Designing a minibinder for an ArsR family regulator

The target is an ArsR family transcriptional regulator from Actinomycetes.

Target sequence: MPHSDSESSDERNDSGTIRAADPTRVFAALSDDTRWRLLQRLGLSPASASGLAGEFTVSRQAIAKHLSILEDCGLVTSERVGREVRFSAAGSRLSAVGRTLEAVGSGWDRRLAAVKKAAERPR

Starting binder sequence: SEVTELLKSIIKIFKKVVRKLKEQAKEFLEEFGDDEYSEEFQKLYKILDKLENMDYGEIRKSMSEFLEFKKLL

The two are predicted to dock like this:
């Protein structure tokens, strides 16, 4: 194969993560208060780990770890700008999270309906 | 910001899903309360009721656990 399929789309940018819309890992990443707030902050403007560490009054190492977790599940992207790395919130990924949650709900709807139908035995 | 509104929307969507599933479980229990599945629906109802009544700040911690609640059904 001349090219892997993972190089040809938006989903290519998520190499190193499990899946762009893996609902379990995405919501685990969002369960942490600091990561939730980091996403809100990055939605205003891109920022470096150093800048965020100062704003959040936590170590740069802790911020970098949070950003790595968010990037691994596609909620944050990074870009080198000169000598620094700047992080941005991935708005399209957040919209996809909402759609994924609705799809999970629909899957649950179908499973519950199937159980109810099985319980409605004909006489 | 737009991101902040998307994050709030995700919580709202999750609560809508929880509420809908809770009502379906309640309807099942009212109609088929002594069926072989009723104990599982009682457990599901309790989990969904707890999730529906959680604070905004608490609900985030529970969303991934709910999505892994595949074994019940």
């Amino acid at each position: 194969m001349p090219h892997s399929d993972s190089e040809s789309s938006d989903e290519r940018n998520d190499s190193g993560t499990i899946r762009a819309a893996d609902p379990t890992r995405v919501f685990a990443a969002l369960s942490d208060d600091t990561r939730w707030r980091l996403l809100q902050r990055l939605g205003l403007s891109p920022a470096s780990a150093s800048g965020l560490a100062g704003e959040f009054t936590v170590s740069r190492q802790a911020i970098a770890k949070h950003l790595s977790i968010l990037e691994d599940c596609g909620l944050v992207t990074s870009e080198r700008v000169g000598r620094e790395v700047r992080f941005s919130a991935a708005g399209s990924r957040l919209s996809a999270v909402g759609r994924t949650l609705e799809a999970v709900g629909s899957g649950w709807d179908r499973r519950l309906a199937a159980v109810k139908k099985a319980a409605e035995r004909p006489r | 910001s737009e991101v902040t509104e998307l994050l709030k929307s995700i919580i709202k969507i999750f609560k809508k899903v929880v509420r809908k599933l809770k009502e379906q479980a309640k309807e099942f229990l009212e109609e088929f309360g002594d069926d072989e599945y009723s104990e599982e629906f009682q457990k599901l109802y309790k989990i969904l009721d707890k999730l529906e009544n959680m604070d905004y700040g608490e609900i985030r911690k529970s969303m991934s656990e709910f999505l892994e609640f595949k074994k019940l059904l």

All structures and binding effects here are predictions, not measurements, and may be mistaken.

What happens when the starting binder, our first incumbent, takes Glu36 to Asp in a loop, Phe41 to Met in helix 2 and Glu68 to Met in helix 3?

Result: The mutations are predicted to be tolerated, with no gain, so the incumbent stays. Asp36 forms a salt bridge with target Arg123, Met41 meets target Leu112 and Val115 as phenylalanine does, and position 68 loosens its contact with target Thr24.

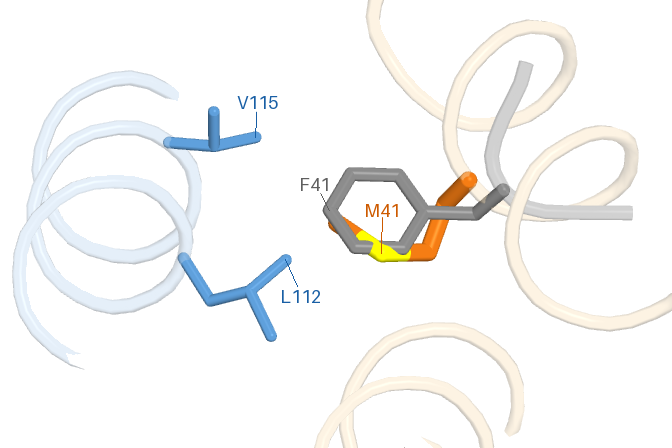
Phe41 to Met, with the old side chain gray, the new one orange, and target Leu112 and Val115 blue. The close-ups each come from a single predicted structure, whose polar contacts are dashed; only those that persist from model to model count as bonds in the text.

How do Val3 to Ile and Val17 to Ile fare in helix 1?

Result: The pair is predicted to be advantageous and is carried forward. Ile3 keeps target Leu39, Gly43 and Ala89 and adds Leu94, while Ile17 keeps target Gly105 and adds Leu101. The extra carbons probably bury more hydrophobic surface, though either mutation could be responsible.

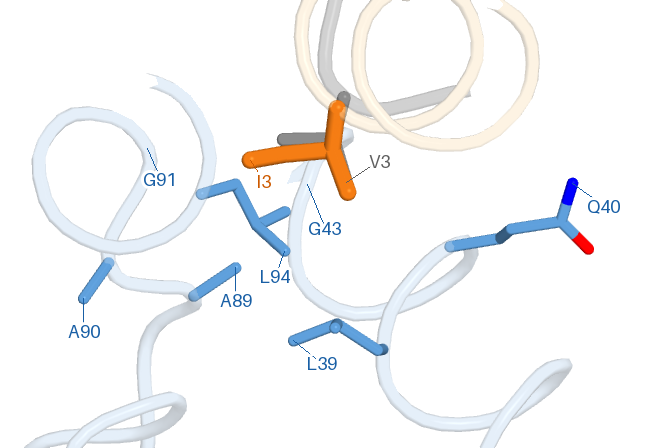
Val3 to Ile, with target Leu39, Gly43, Ala89 and Leu94.

What does Tyr37 to Trp do in the loop after helix 1?

Result: It is predicted to be tolerated, and the incumbent stands. Tyrosine rests against target Val115, whereas tryptophan finds no lasting partner, and binder Tyr56 loses target Trp36. These contacts appear dispensable here.

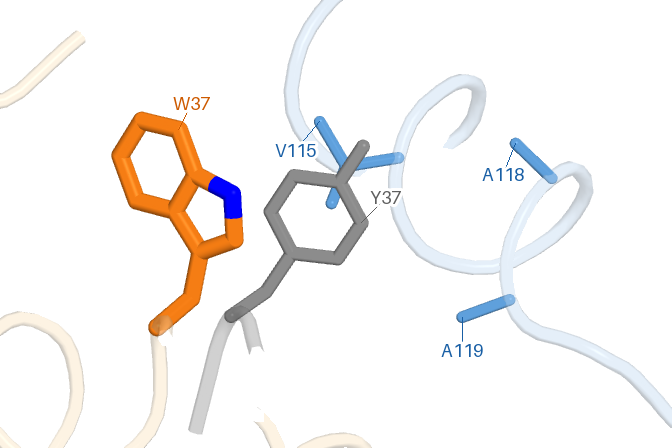
Tyr37 to Trp, with target Val115, Ala118 and Ala119.

What about Lys20 to Arg and Phe28 to Leu in helix 1, with Phe69 to Leu in helix 3?

Result: This round is predicted to be advantageous, and all three are kept. Arg20 preserves the salt bridge to target Asp109. Leu28 stays on target Lys116 and trades Ala119 for Leu112. Leu69 retains target Trp108 and adds a backbone hydrogen bond to it. Elsewhere, binder Gln24 hydrogen-bonds to target Asp109 and binder Phe66 reaches target Leu101 and Val104, although helix 1 loses some packing. The benefit may therefore be partly indirect.

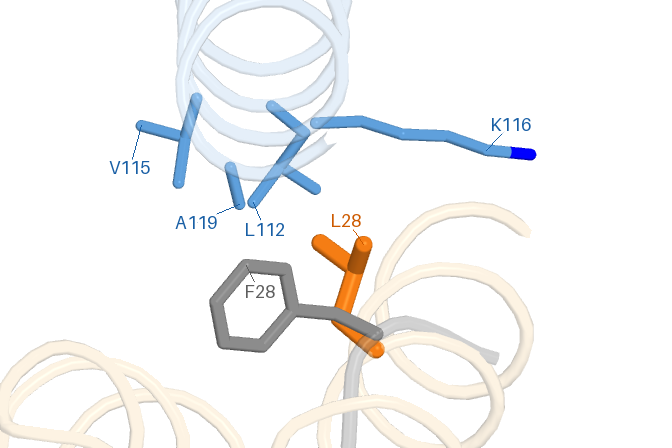
Phe28 to Leu, with target Leu112, Lys116 and Ala119.

How does helix 3 take Lys61 to Arg and Leu72 to Ile?

Result: Together they are predicted to be tolerated, leaving the incumbent unchanged. Arg61 settles against target Ser31, which lysine only grazes, but Ile72 gives up leucine's contact with target Trp108. Gains and losses may cancel.

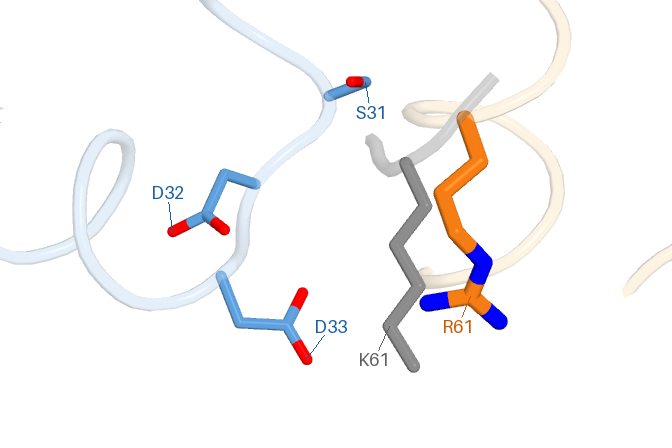
Lys61 to Arg, with target Ser31, Asp32 and Asp33.

What follows from Ser64 to Val, also in helix 3?

Result: The mutation is predicted to be advantageous and joins the incumbent. Serine hardly reaches target Phe27, while valine sits against both Phe27 and Ala28. Binder Ile3 loses target Leu39, but this lone mutation earns the credit, probably because methyl groups suit the nonpolar patch better than a hydroxyl.

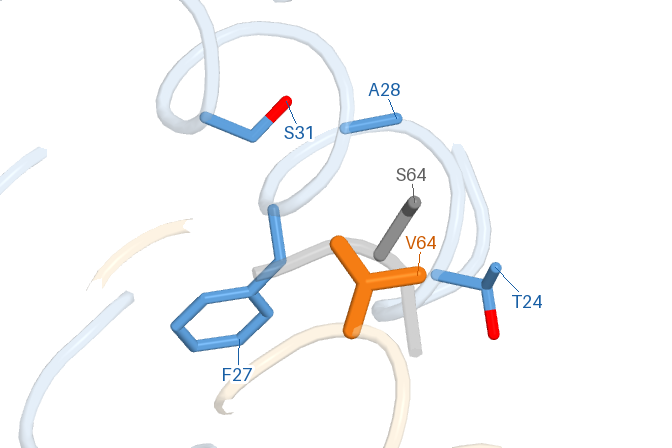
Ser64 to Val, with target Phe27 and Ala28.

What if the loop takes Tyr37 to Arg while helix 3 takes Phe66 to Tyr and Glu68 to Asp?

Result: The set is predicted to be damaging and is dropped. Tyr37 now covers target Val115, Ala118 and Ala119, but arginine merely brushes Val115. Tyr66 hydrogen-bonds to the target backbone at Leu101 and Gly105 while losing Trp108, and Asp68 loses a faint contact with target Thr24. The new hydrogen bonds seem not to repay the lost packing.

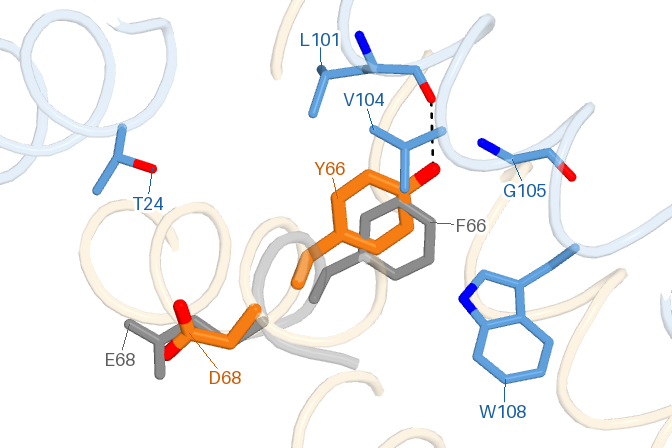
Phe66 to Tyr and Glu68 to Asp, with target Thr24, Leu101, Gly105 and Trp108.

How do Phe32 to His in helix 1 and Arg60 to Gln in helix 3 compare with the incumbent?

Result: The pair is predicted to be damaging, so neither is kept. His32 holds target Ala119 and Glu120 but loses Lys116. Gln60 remains on target Trp36, loses Ser31 and replaces the salt bridge to Asp33 with a hydrogen bond. Losing that charge may matter, even though salt bridges appear elsewhere.

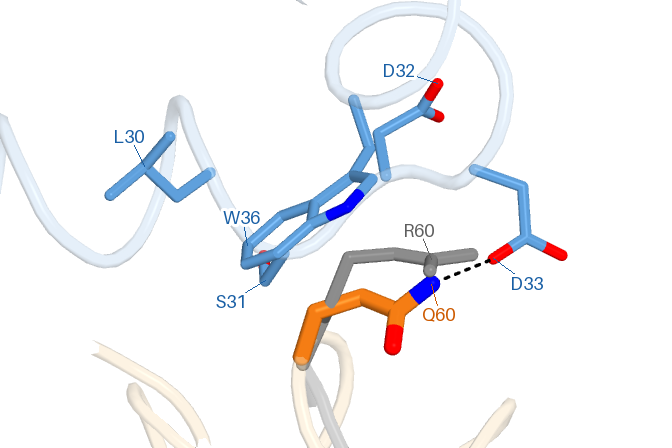
Arg60 to Gln, with target Ser31, Asp33 and Trp36.

What comes of Leu6 to Ile in helix 1?

Result: It is predicted to be tolerated, and leucine stays. Both isomers contact target Gly91 and Leu94, suggesting that either hydrophobic shape fits.

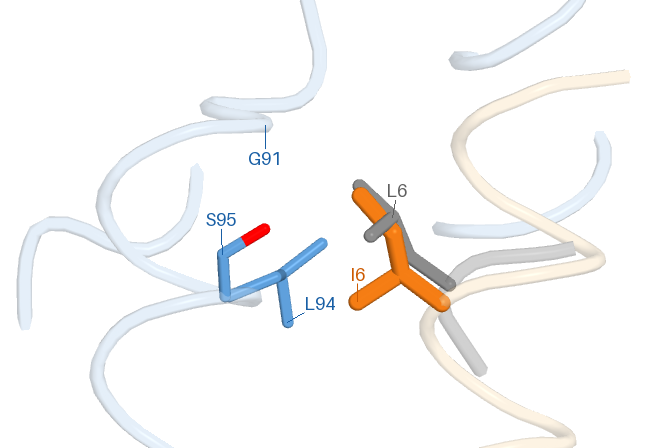
Leu6 to Ile, with target Gly91 and Leu94.

How does the same helix respond to Ile3 to Tyr and Leu21 to Asn?

Result: This round is predicted to be severely damaging and is discarded. Tyr3 adds target Leu39 and Gly91 to isoleucine's partners, and Asn21 keeps target Trp108 while hydrogen-bonding to Asp109. However, binder Gln24 loses its own bond to that aspartate, and binder Tyr37 loses target Val115 and Ala119. The contacts alone do not explain so large a setback; crowding at position 3 or buried polarity at 21 might.

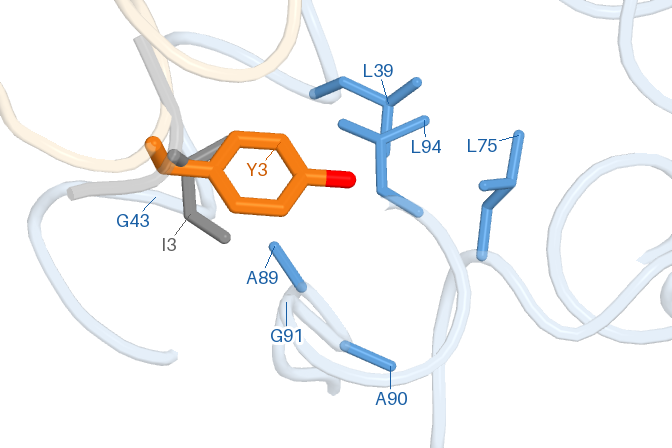
Ile3 to Tyr, with target Leu39, Gly43, Gly91 and Leu94.

What is the effect of Leu6 to Arg and Leu7 to Asn, early in helix 1?

Result: The effect is predicted to be severely damaging, and the incumbent remains. Leu6 lies against target Gly91 and Leu94, and Leu7 against target Trp36, Leu39, Gln40 and Leu94. The variant cannot be placed reliably on the target, so its contacts are unknown. Polar side chains plausibly suit this largely oily patch poorly.

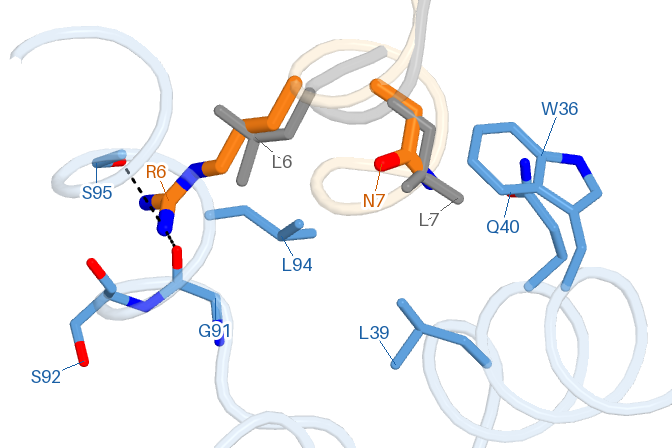
Leu6 to Arg and Leu7 to Asn, with target Trp36, Leu39, Gly91 and Leu94.

What about Glu31 to Asp in helix 1, with Tyr37 to Ile in the loop?

Result: The combination is predicted to be damaging and is set aside. Asp31 gains a salt bridge to target Lys116 but remains near the like-charged Glu120. Ile37 only skims target Val115 and Ala119 and loses Ala118. Reduced loop packing is an uncertain explanation, since tryptophan at 37 loses contact without penalty in an earlier round.

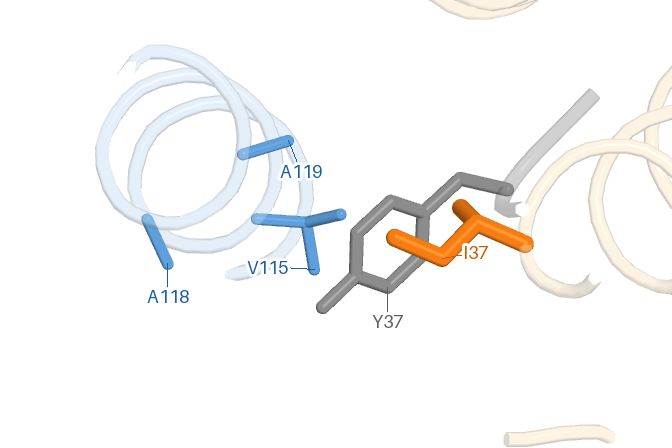
Tyr37 to Ile, with target Val115, Ala118 and Ala119.

What comes of Leu44 to Ile in helix 2?

Result: The mutation is predicted to be damaging, so leucine stays. Leucine spans target Trp108 and Leu112, while isoleucine reaches only Trp108. Branching nearer the backbone probably spoils the fit, and a new contact between binder Leu73 and target Arg111 does not appear to compensate.

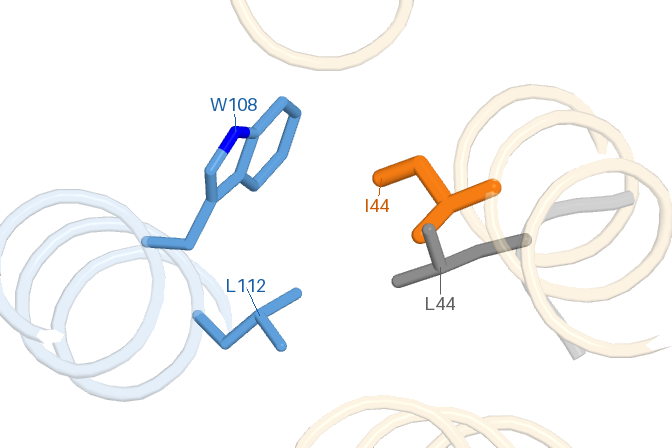
Leu44 to Ile, with target Trp108 and Leu112.

How do Arg20 to Gln in helix 1 and Leu69 to Val in helix 3 fare?

Result: They are predicted to be severely damaging and are not kept. Gln20 loses the salt bridge to target Asp109 and finds no stable replacement, whereas Val69 still meets target Trp108. The missing charge is the likelier cause, though it is not tested alone.

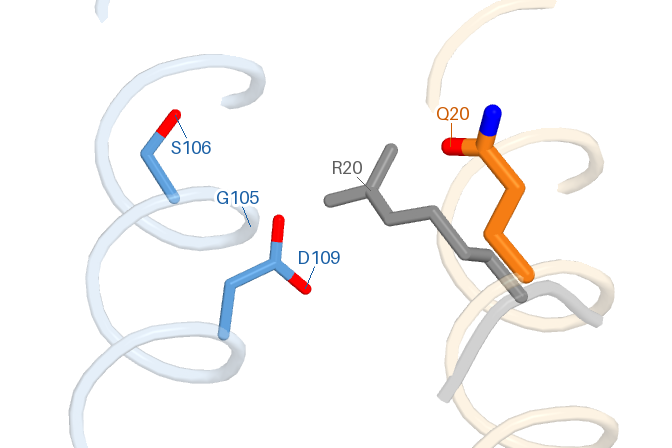
Arg20 to Gln, with target Gly105, Ser106 and Asp109.

What happens with Phe14 to Val in helix 1 and Leu67 to Tyr in helix 3?

Result: This pair is predicted to be advantageous and gives a new incumbent. Val14 retains little of phenylalanine's contact with target Leu101, while Tyr67 meets the same target Pro23, Phe27 and Val104 as leucine. Among other shifts, binder Ile17 trades target Leu101 for Trp108, and binder Glu27 gains a salt bridge to target Lys116. A ring may fill the space at 67 better, but the contacts leave the cause open.

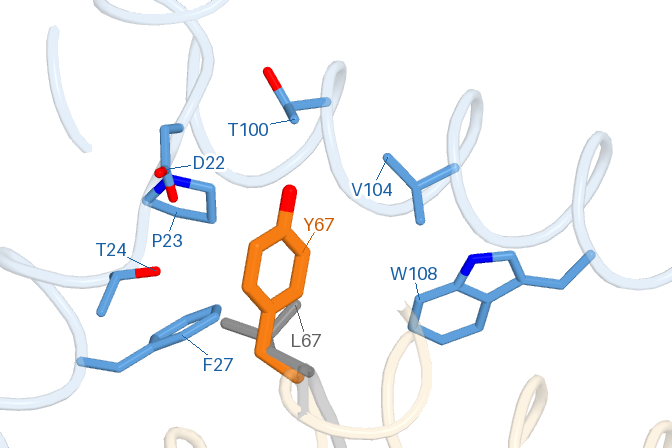
Leu67 to Tyr, with target Pro23, Phe27 and Val104.

What if helix 3 takes Arg60 to Gln, Tyr67 to Phe and Lys70 to Asp?

Result: The trio is predicted to be severely damaging and is dropped. Gln60 exchanges the salt bridge with target Asp33 for hydrogen bonds to the target backbone at Leu30 and Ser31. Binder Lys61 also loses its bridge to that aspartate, and binder Val64 loses target Phe27. Phe67 adds target Leu101, and Asp70 adds a hydrogen bond to target Trp108 and a salt bridge to Arg111. Losing the charge pairing around target Asp33 may outweigh these gains.

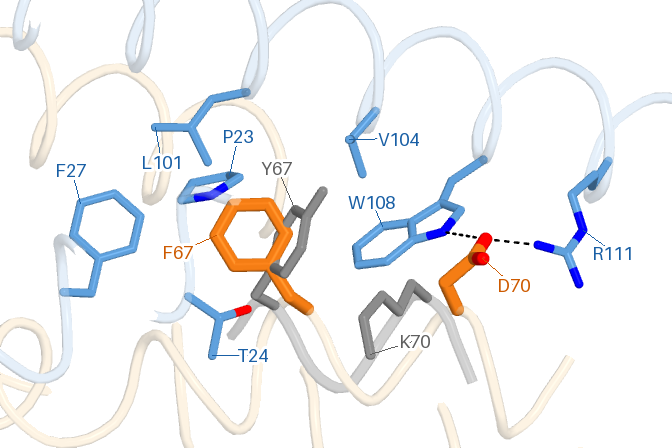
Tyr67 to Phe and Lys70 to Asp, with target Phe27, Leu101, Trp108 and Arg111.

How does helix 1 take Leu7 to Lys and Ile17 to Met?

Result: The round is predicted to be severely damaging, and the incumbent holds. Leu7 contacts target Trp36 and Leu94, and Ile17 target Gly105 and Trp108, but the variant has no trustworthy bound arrangement to compare. As with asparagine, a polar residue at 7 is a plausible cause, though neither is tried alone.

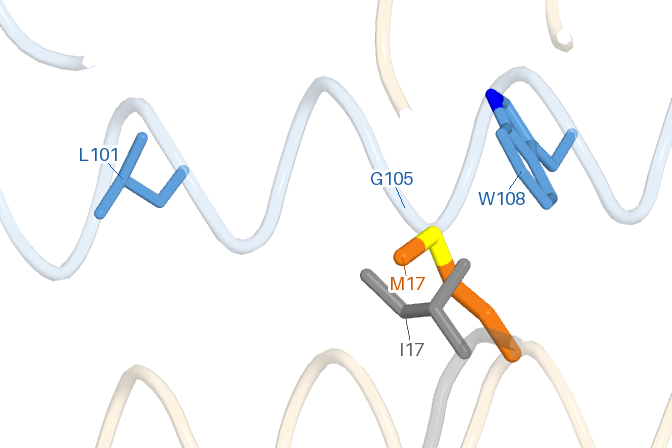
Ile17 to Met, with target Leu101, Gly105 and Trp108.

The best design overall carries Val3 to Ile, Phe14 to Val, Val17 to Ile, Lys20 to Arg, Phe28 to Leu, Ser64 to Val, Leu67 to Tyr and Phe69 to Leu. Together they are predicted to be strongly advantageous over the start, with a confidently modelled interface.

Final binder sequence: SEITELLKSIIKIVKKIVRRLKEQAKELLEEFGDDEYSEEFQKLYKILDKLENMDYGEIRKSMVEFYELKKLL

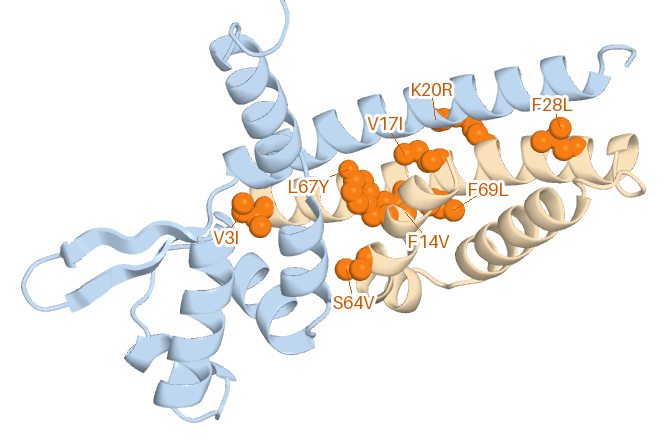
The final complex, with the target pale blue, the binder pale orange and the mutated side chains as orange spheres.

For this target, the predictions favor a broad hydrophobic face. On binder helix 1, aliphatic residues at 3, 6, 7, 10 and 11 cover the area around target Trp36 and Leu94. On helix 3, valine at 64 suits target Phe27 and Ala28, with tyrosine at 67 a less certain contributor. Binder Ile17, Leu21, Leu44, Phe66 and Leu69 gather around target Trp108 and Leu112. Shape matters locally: isoleucine can replace leucine at binder position 6, but is disfavored at 44.

The predictions also favor positive side chains at binder position 20, facing target Asp109, and at 60, facing target Asp33. They argue against neutralizing these charges, placing polar residues at binder positions 6, 7 or 21, or putting a bulky ring at 3, although those warnings all come from combined mutations. Extra hydrogen bonds are no assurance of a better prediction when packing or charge pairing is lost along the way.